Scientist: The target is a PDZ domain-containing protein from Pseudomonadota.

Target sequence: MQQRLGIGFEFSKKTTGAHVLQVEQQSIAESAGLQAGVVILEMAGSTLKESNDVIDAVKRQAPGTWLPLKVMREGMITEIIAKFPPLAK

Starting nanobody, numbered sequentially: QVQLVESGGGLVQAGGSLRLACIASGRTSRLKVTAWFRQAPGKEREFVAAINWSDGRTYYGESVKGRFTISRDNAKNTVYLQMNRLKPEDTAVYFCAARVIWYDSYDNESDYNFWGQGTQVTVSS

Co-folded model of the target and the binder:
């Protein structure tokens, strides 16, 4: 039972970062404002270089905590926050 | 665009071993992850194991960790599931599944685009 951000993505051989291709409806990613076409450059201050960096960062995120993302959209870099819900019960 | 065919299922006694194979054909150069899922009668399909084609990193469901090993042969576009110390509760139809983009988890069956038809594994006492 793995937490998920709710994204499908790819990496380019020419640039760093996870290129978001899909965002699940009603996901943590959607609530954080991620959209297809955005590039996630960092998660929790760590540069994303390959698919495992994304998977591991999400896996390490405790319920009820916030995951900062550095993102690029149309050449502009901003920070957004993915808010992981607390455990039910 | 990608076709998957499983083989190696059958009947085996408890404590025995089987090796499943998943042979991929079509546009296989784009494969990112191949996984095995299983479904016992009357139960939901459950994640068994996955392998990352780019670096060989593996992932296992808790019920099979330590007993099953997933591996790959890039030259044959084939993924194997070595199942050791089999138990009656391992009885299920085993499905091979694959995807061509990354997702932020490996055990969600909704993330897999291509599926085989399944192979029956039956473990008797």
């Amino acid at each position: 039972m793995q937490q998920r951000l709710g994204i499908g993505f790819e990496f380019s051989k020419k640039t760093t970062g996870a290129h978001v291709l899909q965002v699940e409806q009603q996901s943590i990613a959607e609530s954080a404002g991620l959209q297809a076409g955005v590039v996630i450059l960092e998660m929790a201050g760590s540069t994303l270089k390959e698919s495992n960096d994304v998977i591991d960062a999400v896996k390490r995120q405790a319920p009820g905590t916030w995951l900062p993302l550095k993102v690029m959209r149309e050449g502009m870099i901003t920070e957004i926050i993915a808010k992981f819900p607390p455990l039910a019960k | 665009q990608v076709q998957l065919v499983e083989s190696g299922g059958g009947l085996v006694q408890a404590g025995g071993s089987l090796r499943l194979a998943c042979i991929a054909s079509g546009r296989t150069s784009r494969l990112k992850v191949t996984a095995w899922f299983r479904q016992a009668p009357g139960k939901e399909r459950e994640f068994v194991a996955a392998i990352n084609w780019s670096d060989g990193r593996t992932y296992y469901g808790e019920s099979v960790k330590g007993r099953f090993t997933i591996s790959r042969d890039n030259a044959k576009n084939t993924v194997y599931l070595q199942m050791n110390r089999l138990k009656p509760e391992d009885t299920a139809v085993y499905f091979c599944a694959a995807r061509v983009i990354w997702y932020d988890s490996y055990d969600n069956e909704s993330d897999y685009n291509f599926w085989g038809q399944g192979t029956q594994v039956t473990v008797s006492s």

All structures and binding effects here are predicted from computer models, not measured.

What does R57Y/Y103N do? The binder's Arg57, in CDR2, bonds to target Asn52 and Asp56, while Tyr103, in CDR3, lies against target Gly8 and hydrogen-bonds to Gln22.

Colleague: It scores far below the start, which remains the working design. Tyr57 only grazes target Lys59, and Asn103 bonds to the Ile7 backbone instead. Losing the Asp56 salt bridge may contribute.

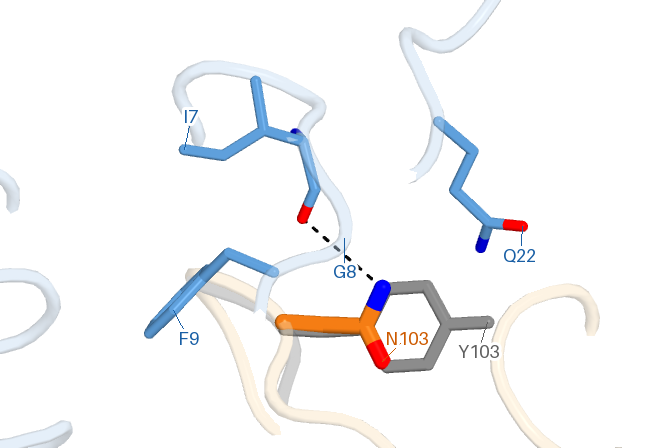
Y103N beside target Ile7, Gly8, Phe9 and Gln22, with the old side chain gray, the new one orange and the target blue. Here and below, any dashes link polar atoms that lie close in one sampled model; the text counts only contacts that most of the models share.

Scientist: And N52T/D55S/D104R/D111S? Binder Asn52 brushes the target's helix, Asp55 bonds to target Asn52 near Glu50, Asp104 grips the target's Leu5–Ile7 backbone, and Asp111 pairs with target Arg4.

Colleague: The predicted effect is strongly negative, with no reliable binding pose. Arginine probably cannot replace a carboxylate accepting backbone hydrogen bonds, though the other changes may share the blame.

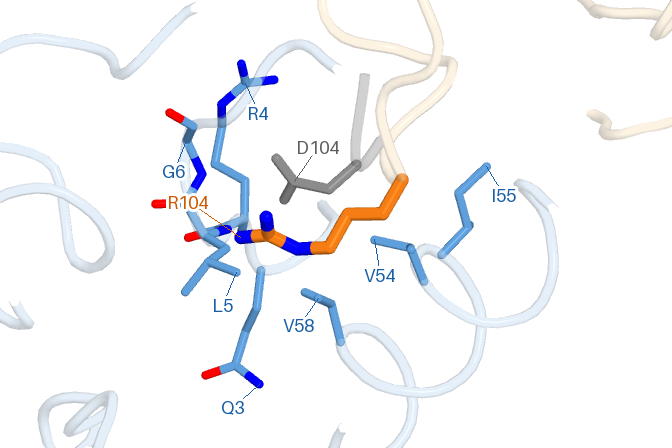
D104R, overlaid on the earlier pose, near target Arg4, Leu5 and Gly6.

Scientist: What about Y59R/I101M? Binder Tyr59 bonds to target Asn52, and Ile101 rests on target Gly8, Glu10, Leu21 and Gln22.

Colleague: That scores below the working design. Met101 loses Glu10, and Arg59 reaches target Gln2 but sits against Lys59, where like charges may repel.

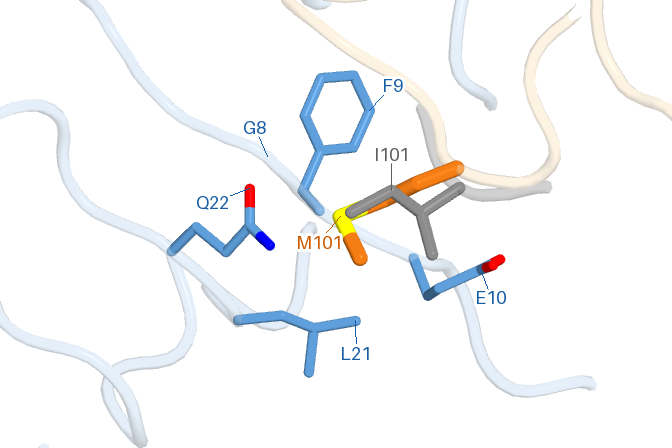
I101M among target Gly8, Glu10, Leu21 and Gln22.

Scientist: How does N52H/Y103F fare? Binder Asn52 has little contact, and Tyr103 meets target Gly8 and Gln22.

Colleague: The predicted effect is positive, making this the working design. His52 remains peripheral, while Phe103 gives up Gln22 and covers target Ile7 and Gly8. That nonpolar contact may help, but neither change is isolated.

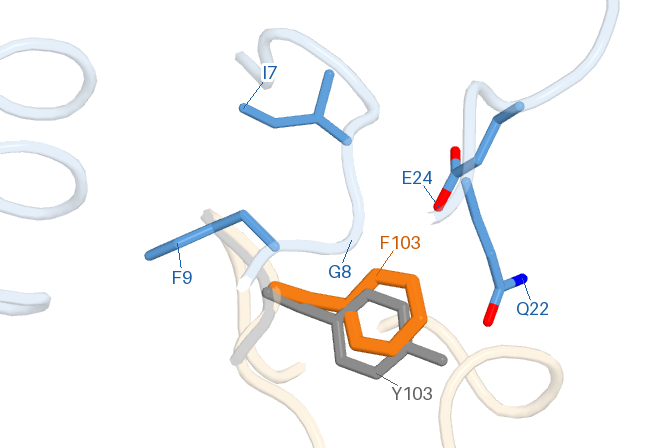
Y103F near target Ile7, Gly8 and Gln22.

Scientist: Take R30Q/R57Y/D104I/N108T. Binder Arg30 has no lasting contact, Arg57 pairs with target Asp56, Asp104 holds the target's backbone, and Asn108 leans on target Arg4.

Colleague: It scores far below the working design and finds no dependable pose. Isoleucine's side chain cannot hydrogen-bond and tyrosine lacks arginine's charge, so both are plausible culprits.

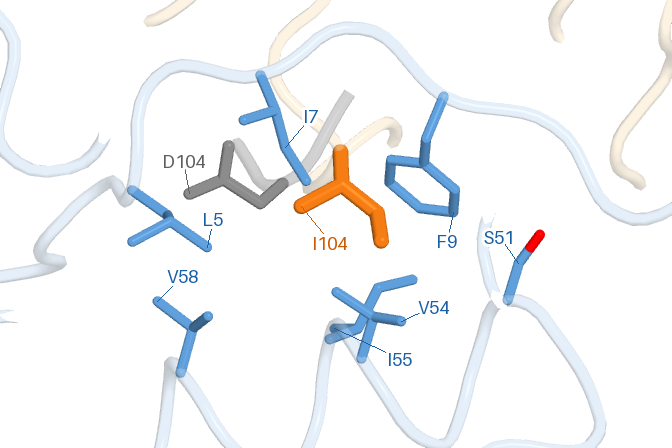
D104I near target Leu5, Ile7 and Val58.

Scientist: What happens with W102Y/Y106T? Binder Trp102 pairs backbones with target Phe9 and contacts Phe9 and Ser51; Tyr106 rests on target Ile55.

Colleague: There is a large negative predicted effect. Tyr102 keeps those contacts, but Thr106 hardly reaches Ile55, suggesting that the lost ring at 106 is the cost.

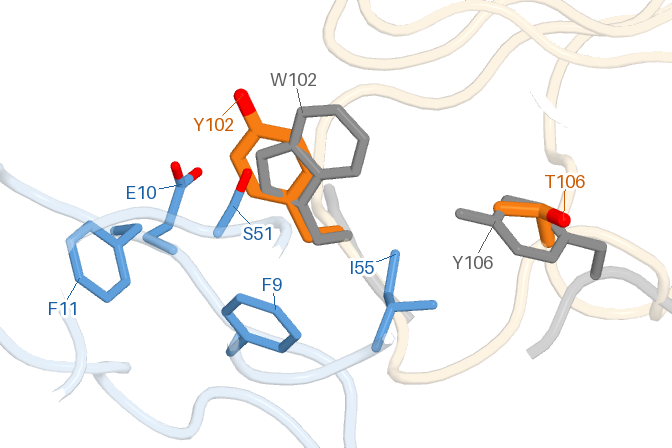
W102Y/Y106T with target Phe9, Ser51 and Ile55.

Scientist: And Y59F/W102D/F103L/D111F? Binder Tyr59 skims the target's helix, Trp102 and Phe103 line its Ile7–Phe9 strand, and Asp111 pairs with its Arg4.

Colleague: This variant scores far below the working design, without a trustworthy pose. Putting a charge against target Phe9 while removing a salt bridge is probably costly.

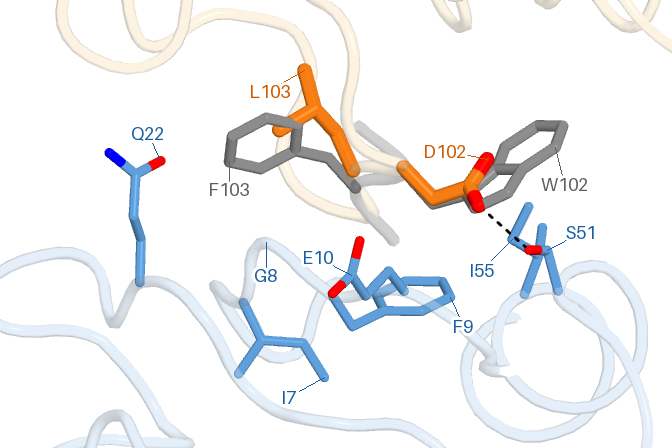
W102D/F103L along target Ile7, Gly8 and Phe9.

Scientist: Consider Y59K/D104L/Y106S/N108D. Binder Tyr59 lightly meets the helix, Asp104 bonds to the target's backbone, and Tyr106 and Asn108 touch target Ile55 and Arg4, respectively.

Colleague: The predicted effect is heavily negative, and the pose is uncertain. Leucine cannot make aspartate's side-chain bonds, and serine is probably too short to cover Ile55.

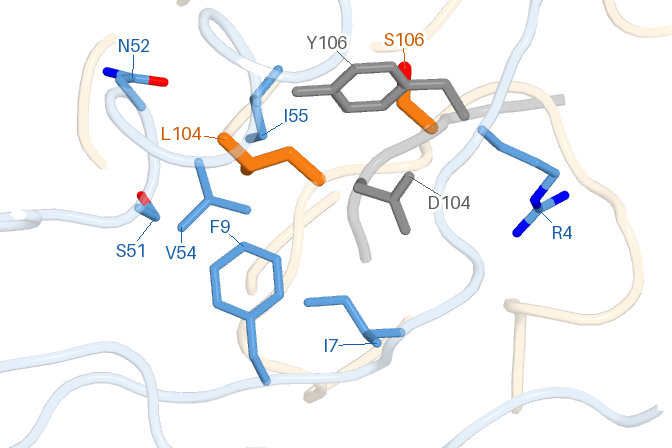
D104L/Y106S, overlaid on the earlier pose, near target Ile7, Phe9 and Ile55.

Scientist: What of F103R/D111Y? Binder Phe103 covers target Ile7 and Gly8, and Asp111 pairs with target Arg4, close to the like-charged Glu24.

Colleague: It scores below the working design. Arg103 keeps Gly8 and bonds to Gln22, and Tyr111 bonds to Glu24. These gains apparently do not repay the lost Ile7 contact and Arg4 salt bridge.

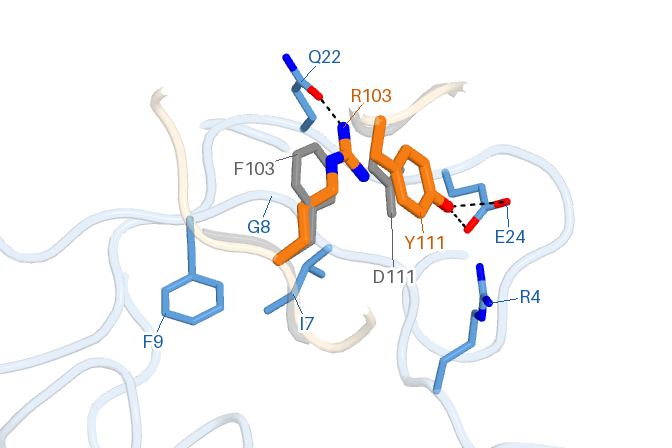
F103R/D111Y with target Arg4, Gly8, Gln22 and Glu24.

Scientist: How about R57P/D104N? Binder Arg57 contacts target Asn52 and Asp56, and Asp104 bonds along the target's Leu5–Ile7 backbone.

Colleague: The variant scores far below the working design, with no convincing pose. Asparagine keeps aspartate's size but swaps an acceptor for a donor, which may spoil those bonds. Proline could also distort CDR2.

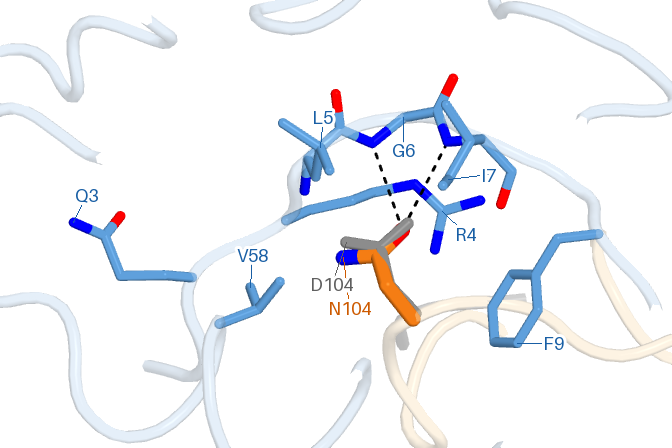
D104N beside target Leu5, Gly6 and Ile7.

Scientist: And H52N/D55S/R99P/F103Y? Binder His52 grazes the helix, Asp55 bonds to target Asn52, Arg99 has no regular partner, and Phe103 covers target Ile7 and Gly8.

Colleague: It scores above the working design and replaces it. The restored binder Asn52 bonds to target Ser51 and Asn52, Tyr103 regains Gln22, and Ser55 keeps the bond to target Asn52. Binder Lys32 also pairs with target Glu10, and Tyr59 bonds to Asp56. Only Ser55 and Pro99 now differ from the start. Serine may ease repulsion near target Glu50, and proline, still making no contact, may stiffen CDR3.

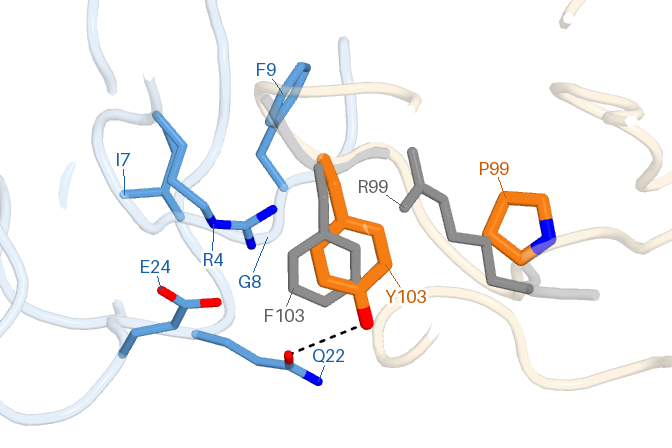
F103Y/R99P with target Ile7, Gly8 and Gln22.

Scientist: What does W102Y/Y103S/D107E/N108Y do? Binder Trp102 lies along target Phe9, Glu10 and Ser51, Tyr103 meets Gly8 and Gln22, Asp107 bonds to the Gln2 backbone, and Asn108 touches Arg4.

Colleague: The predicted effect is about neutral, so the working design stays. Tyr102 adds target Phe11, Ser103 bonds to Arg4, Glu107 pairs with Lys59, and Tyr108 bonds to the Gln2 backbone. Hydrogen bonds lost here and elsewhere may cancel those gains.

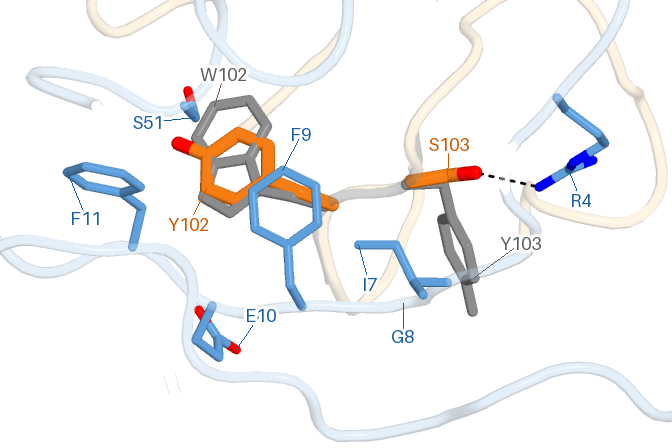
W102Y/Y103S near target Arg4, Phe9 and Phe11.

Scientist: Take S55N/D107M. Binder Ser55 bonds to target Asn52, and Asp107 to the target's Gln2 backbone.

Colleague: Here the predicted effect is negative. Asn55 adds a bond to target Glu50, but Met107 merely touches Gln2, and binder Ser105 loses its bond to Arg4. The weakened polar contacts at the target's N-terminus may outweigh the gain.

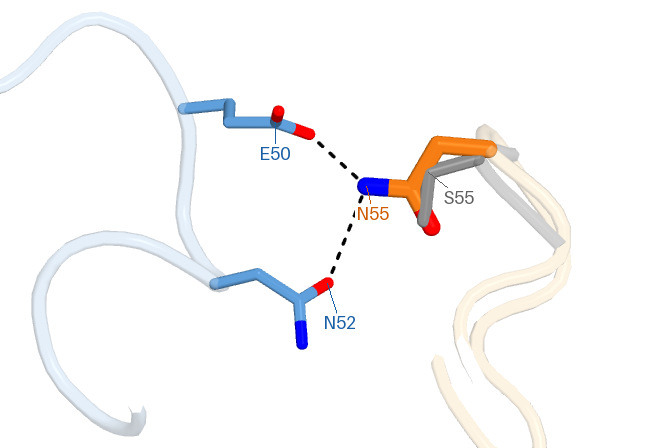
S55N beside target Glu50 and Asn52.

Scientist: What about N52K/Y103F/D104T/D107E? Binder Asn52 bonds to target Ser51 and Asn52, Tyr103 to Gln22, Asp104 to the Leu5–Ile7 backbone, and Asp107 to Gln2.

Colleague: That scores far below the working design, and no credible pose emerges. Phe103 and Glu107 have appeared in tolerated variants, so suspicion falls on Thr104 or the long, charged Lys52.

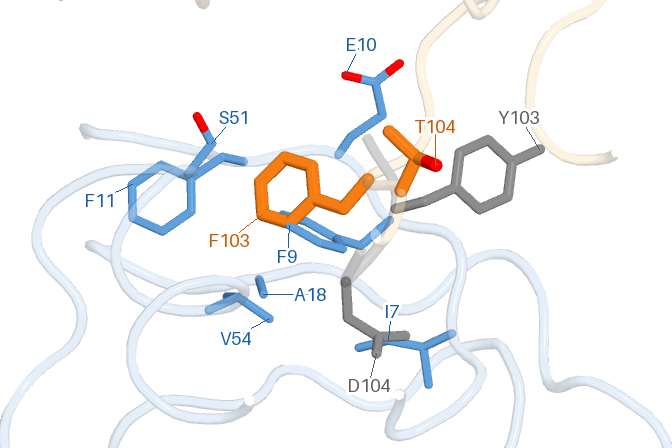
D104T/Y103F, overlaid on the earlier pose, near target Ile7, Phe9 and Ser51.

Scientist: And R57Q/D111Q? Binder Arg57 and Asp111 form salt bridges with target Asp56 and Arg4, respectively.

Colleague: The predicted effect is sharply negative. Gln57 only brushes target Asn52, Gln111 bonds to Glu24, and neighboring CDR2 contacts with the helix loosen. Neutral amides seem poor substitutes for these charge pairs.

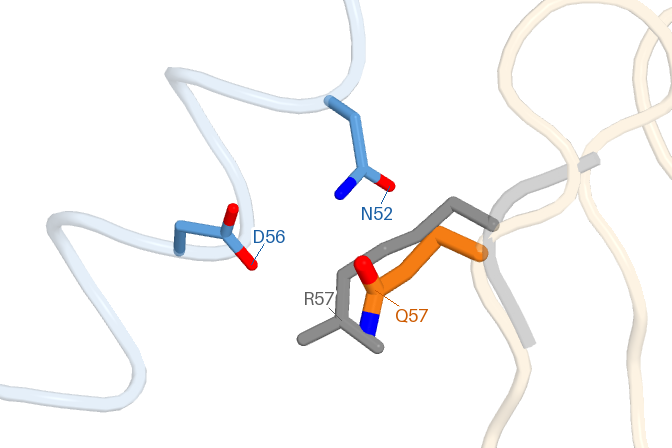
R57Q near target Asn52 and Asp56.

Scientist: How does Y59R/Y103N/D104N/D111Q fare? Binder Tyr59 contacts target Ile55 and Asp56, Tyr103 meets Gly8 and Gln22, Asp104 holds the backbone, and Asp111 pairs with Arg4.

Colleague: It scores far below the working design, with no well-defined pose. Asp104 is replaced again, now without touching Arg57, which supports its importance without isolating it.

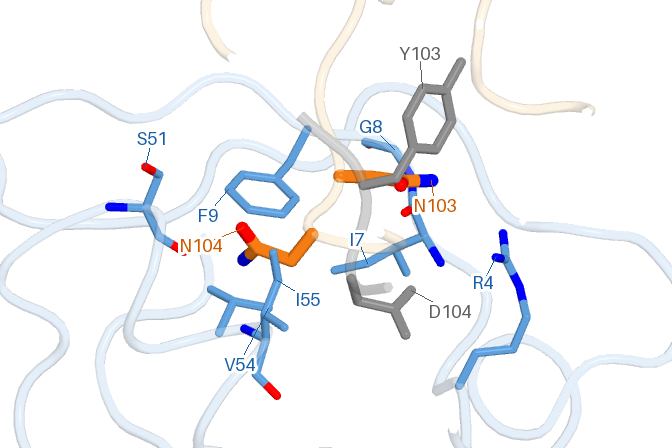
D104N/Y103N, overlaid on the earlier pose, near target Arg4, Ile7 and Gly8.

Scientist: Consider Y59F/I101R/Y103V/S105K. Binder Tyr59 bonds to target Asp56, Ile101 rests on Gly8, Leu21 and Gln22, Tyr103 meets Gly8 and Gln22, and Ser105 bonds to Arg4.

Colleague: A large negative effect is predicted. Phe59 keeps target Ile55 but loses Asp56, Arg101 bonds to Gln22 but leaves Leu21, and Val103 makes only glancing contact. Lys105 bonds to the Gln2 backbone beside Arg4. Poorer packing and added positive charge probably both hurt.

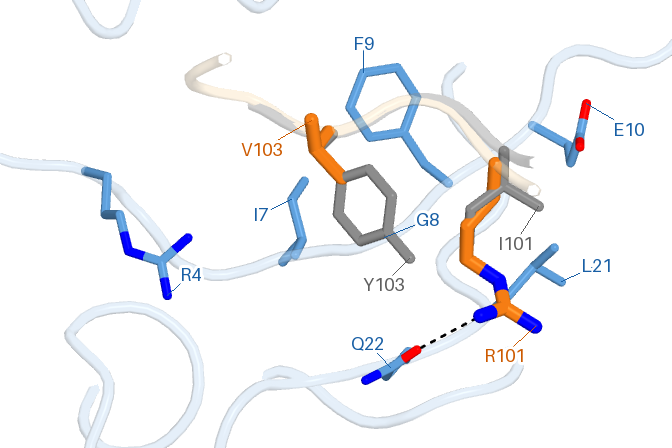
I101R/Y103V with target Gly8, Leu21 and Gln22.

Scientist: What happens with W102Y/S110D? Binder Trp102 lies against target Phe9, Glu10 and Ser51, while Ser110 has no stable contact.

Colleague: It scores above the working design and takes its place. Tyr102 keeps those contacts, including the backbone pairing, and adds a hydrogen bond to target Ser51, although binder Asn52 and Asp104 each lose a bond. Asp110 has no steady partner. The new hydroxyl may help, but earlier Tyr102 variants lacked that bond, and neither change is isolated.

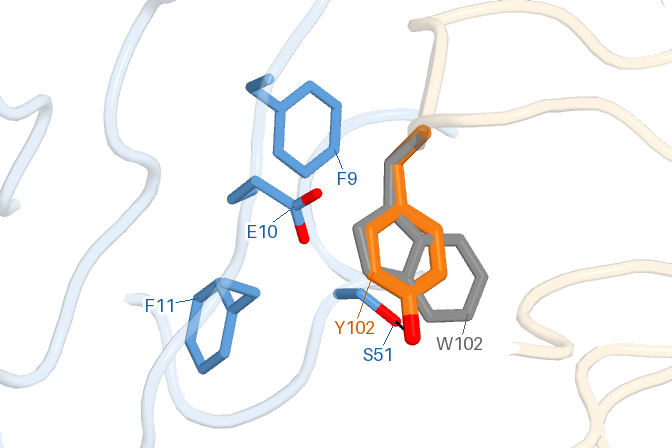
W102Y beside target Phe9, Glu10 and Ser51.

Scientist: Which design is best overall?

Colleague: That one, carrying D55S/R99P/W102Y/S110D. It scores far above the start, with a confidently predicted interface.

Final sequence: QVQLVESGGGLVQAGGSLRLACIASGRTSRLKVTAWFRQAPGKEREFVAAINWSSGRTYYGESVKGRFTISRDNAKNTVYLQMNRLKPEDTAVYFCAAPVIYYDSYDNEDDYNFWGQGTQVTVSS

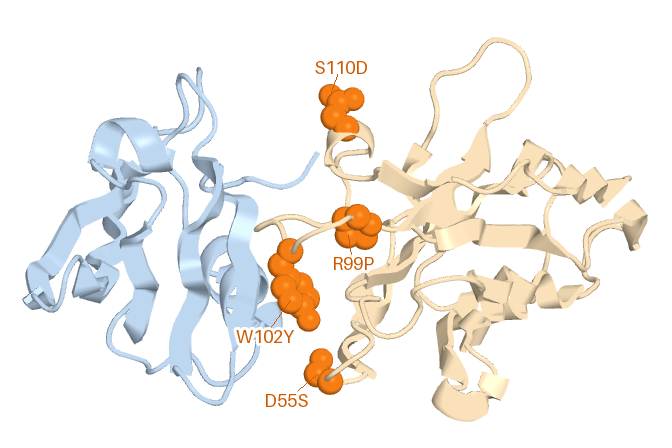
The final complex, with the target pale blue, the binder pale orange and side chains that differ from the start as orange spheres.

Scientist: So what does this target want from a binder?

Colleague: The predictions favor a CDR3 running along the target's Ile7–Phe9 strand, with Asp104 bonding to the Leu5–Ile7 backbone. Every variant replacing that aspartate loses a reliable pose, though all carry other changes too. Around it, they favor nonpolar Ile101 against target Leu21, an aromatic residue at 102 against Phe9, and Tyr106 over Ile55. Binder position 103 is more permissive, accepting tyrosine, phenylalanine or, in one combination, serine.

They also favor charge pairs: binder Arg57 with target Asp56, Asp111 with Arg4, and Lys32 with Glu10. Against the helix, binder Tyr59 and a small, neutral Ser55 fit well. The predictions argue against removing the salt bridges at 57 and 111, shrinking Tyr106, or placing a positive charge at binder position 59, close to the target's own Lys59.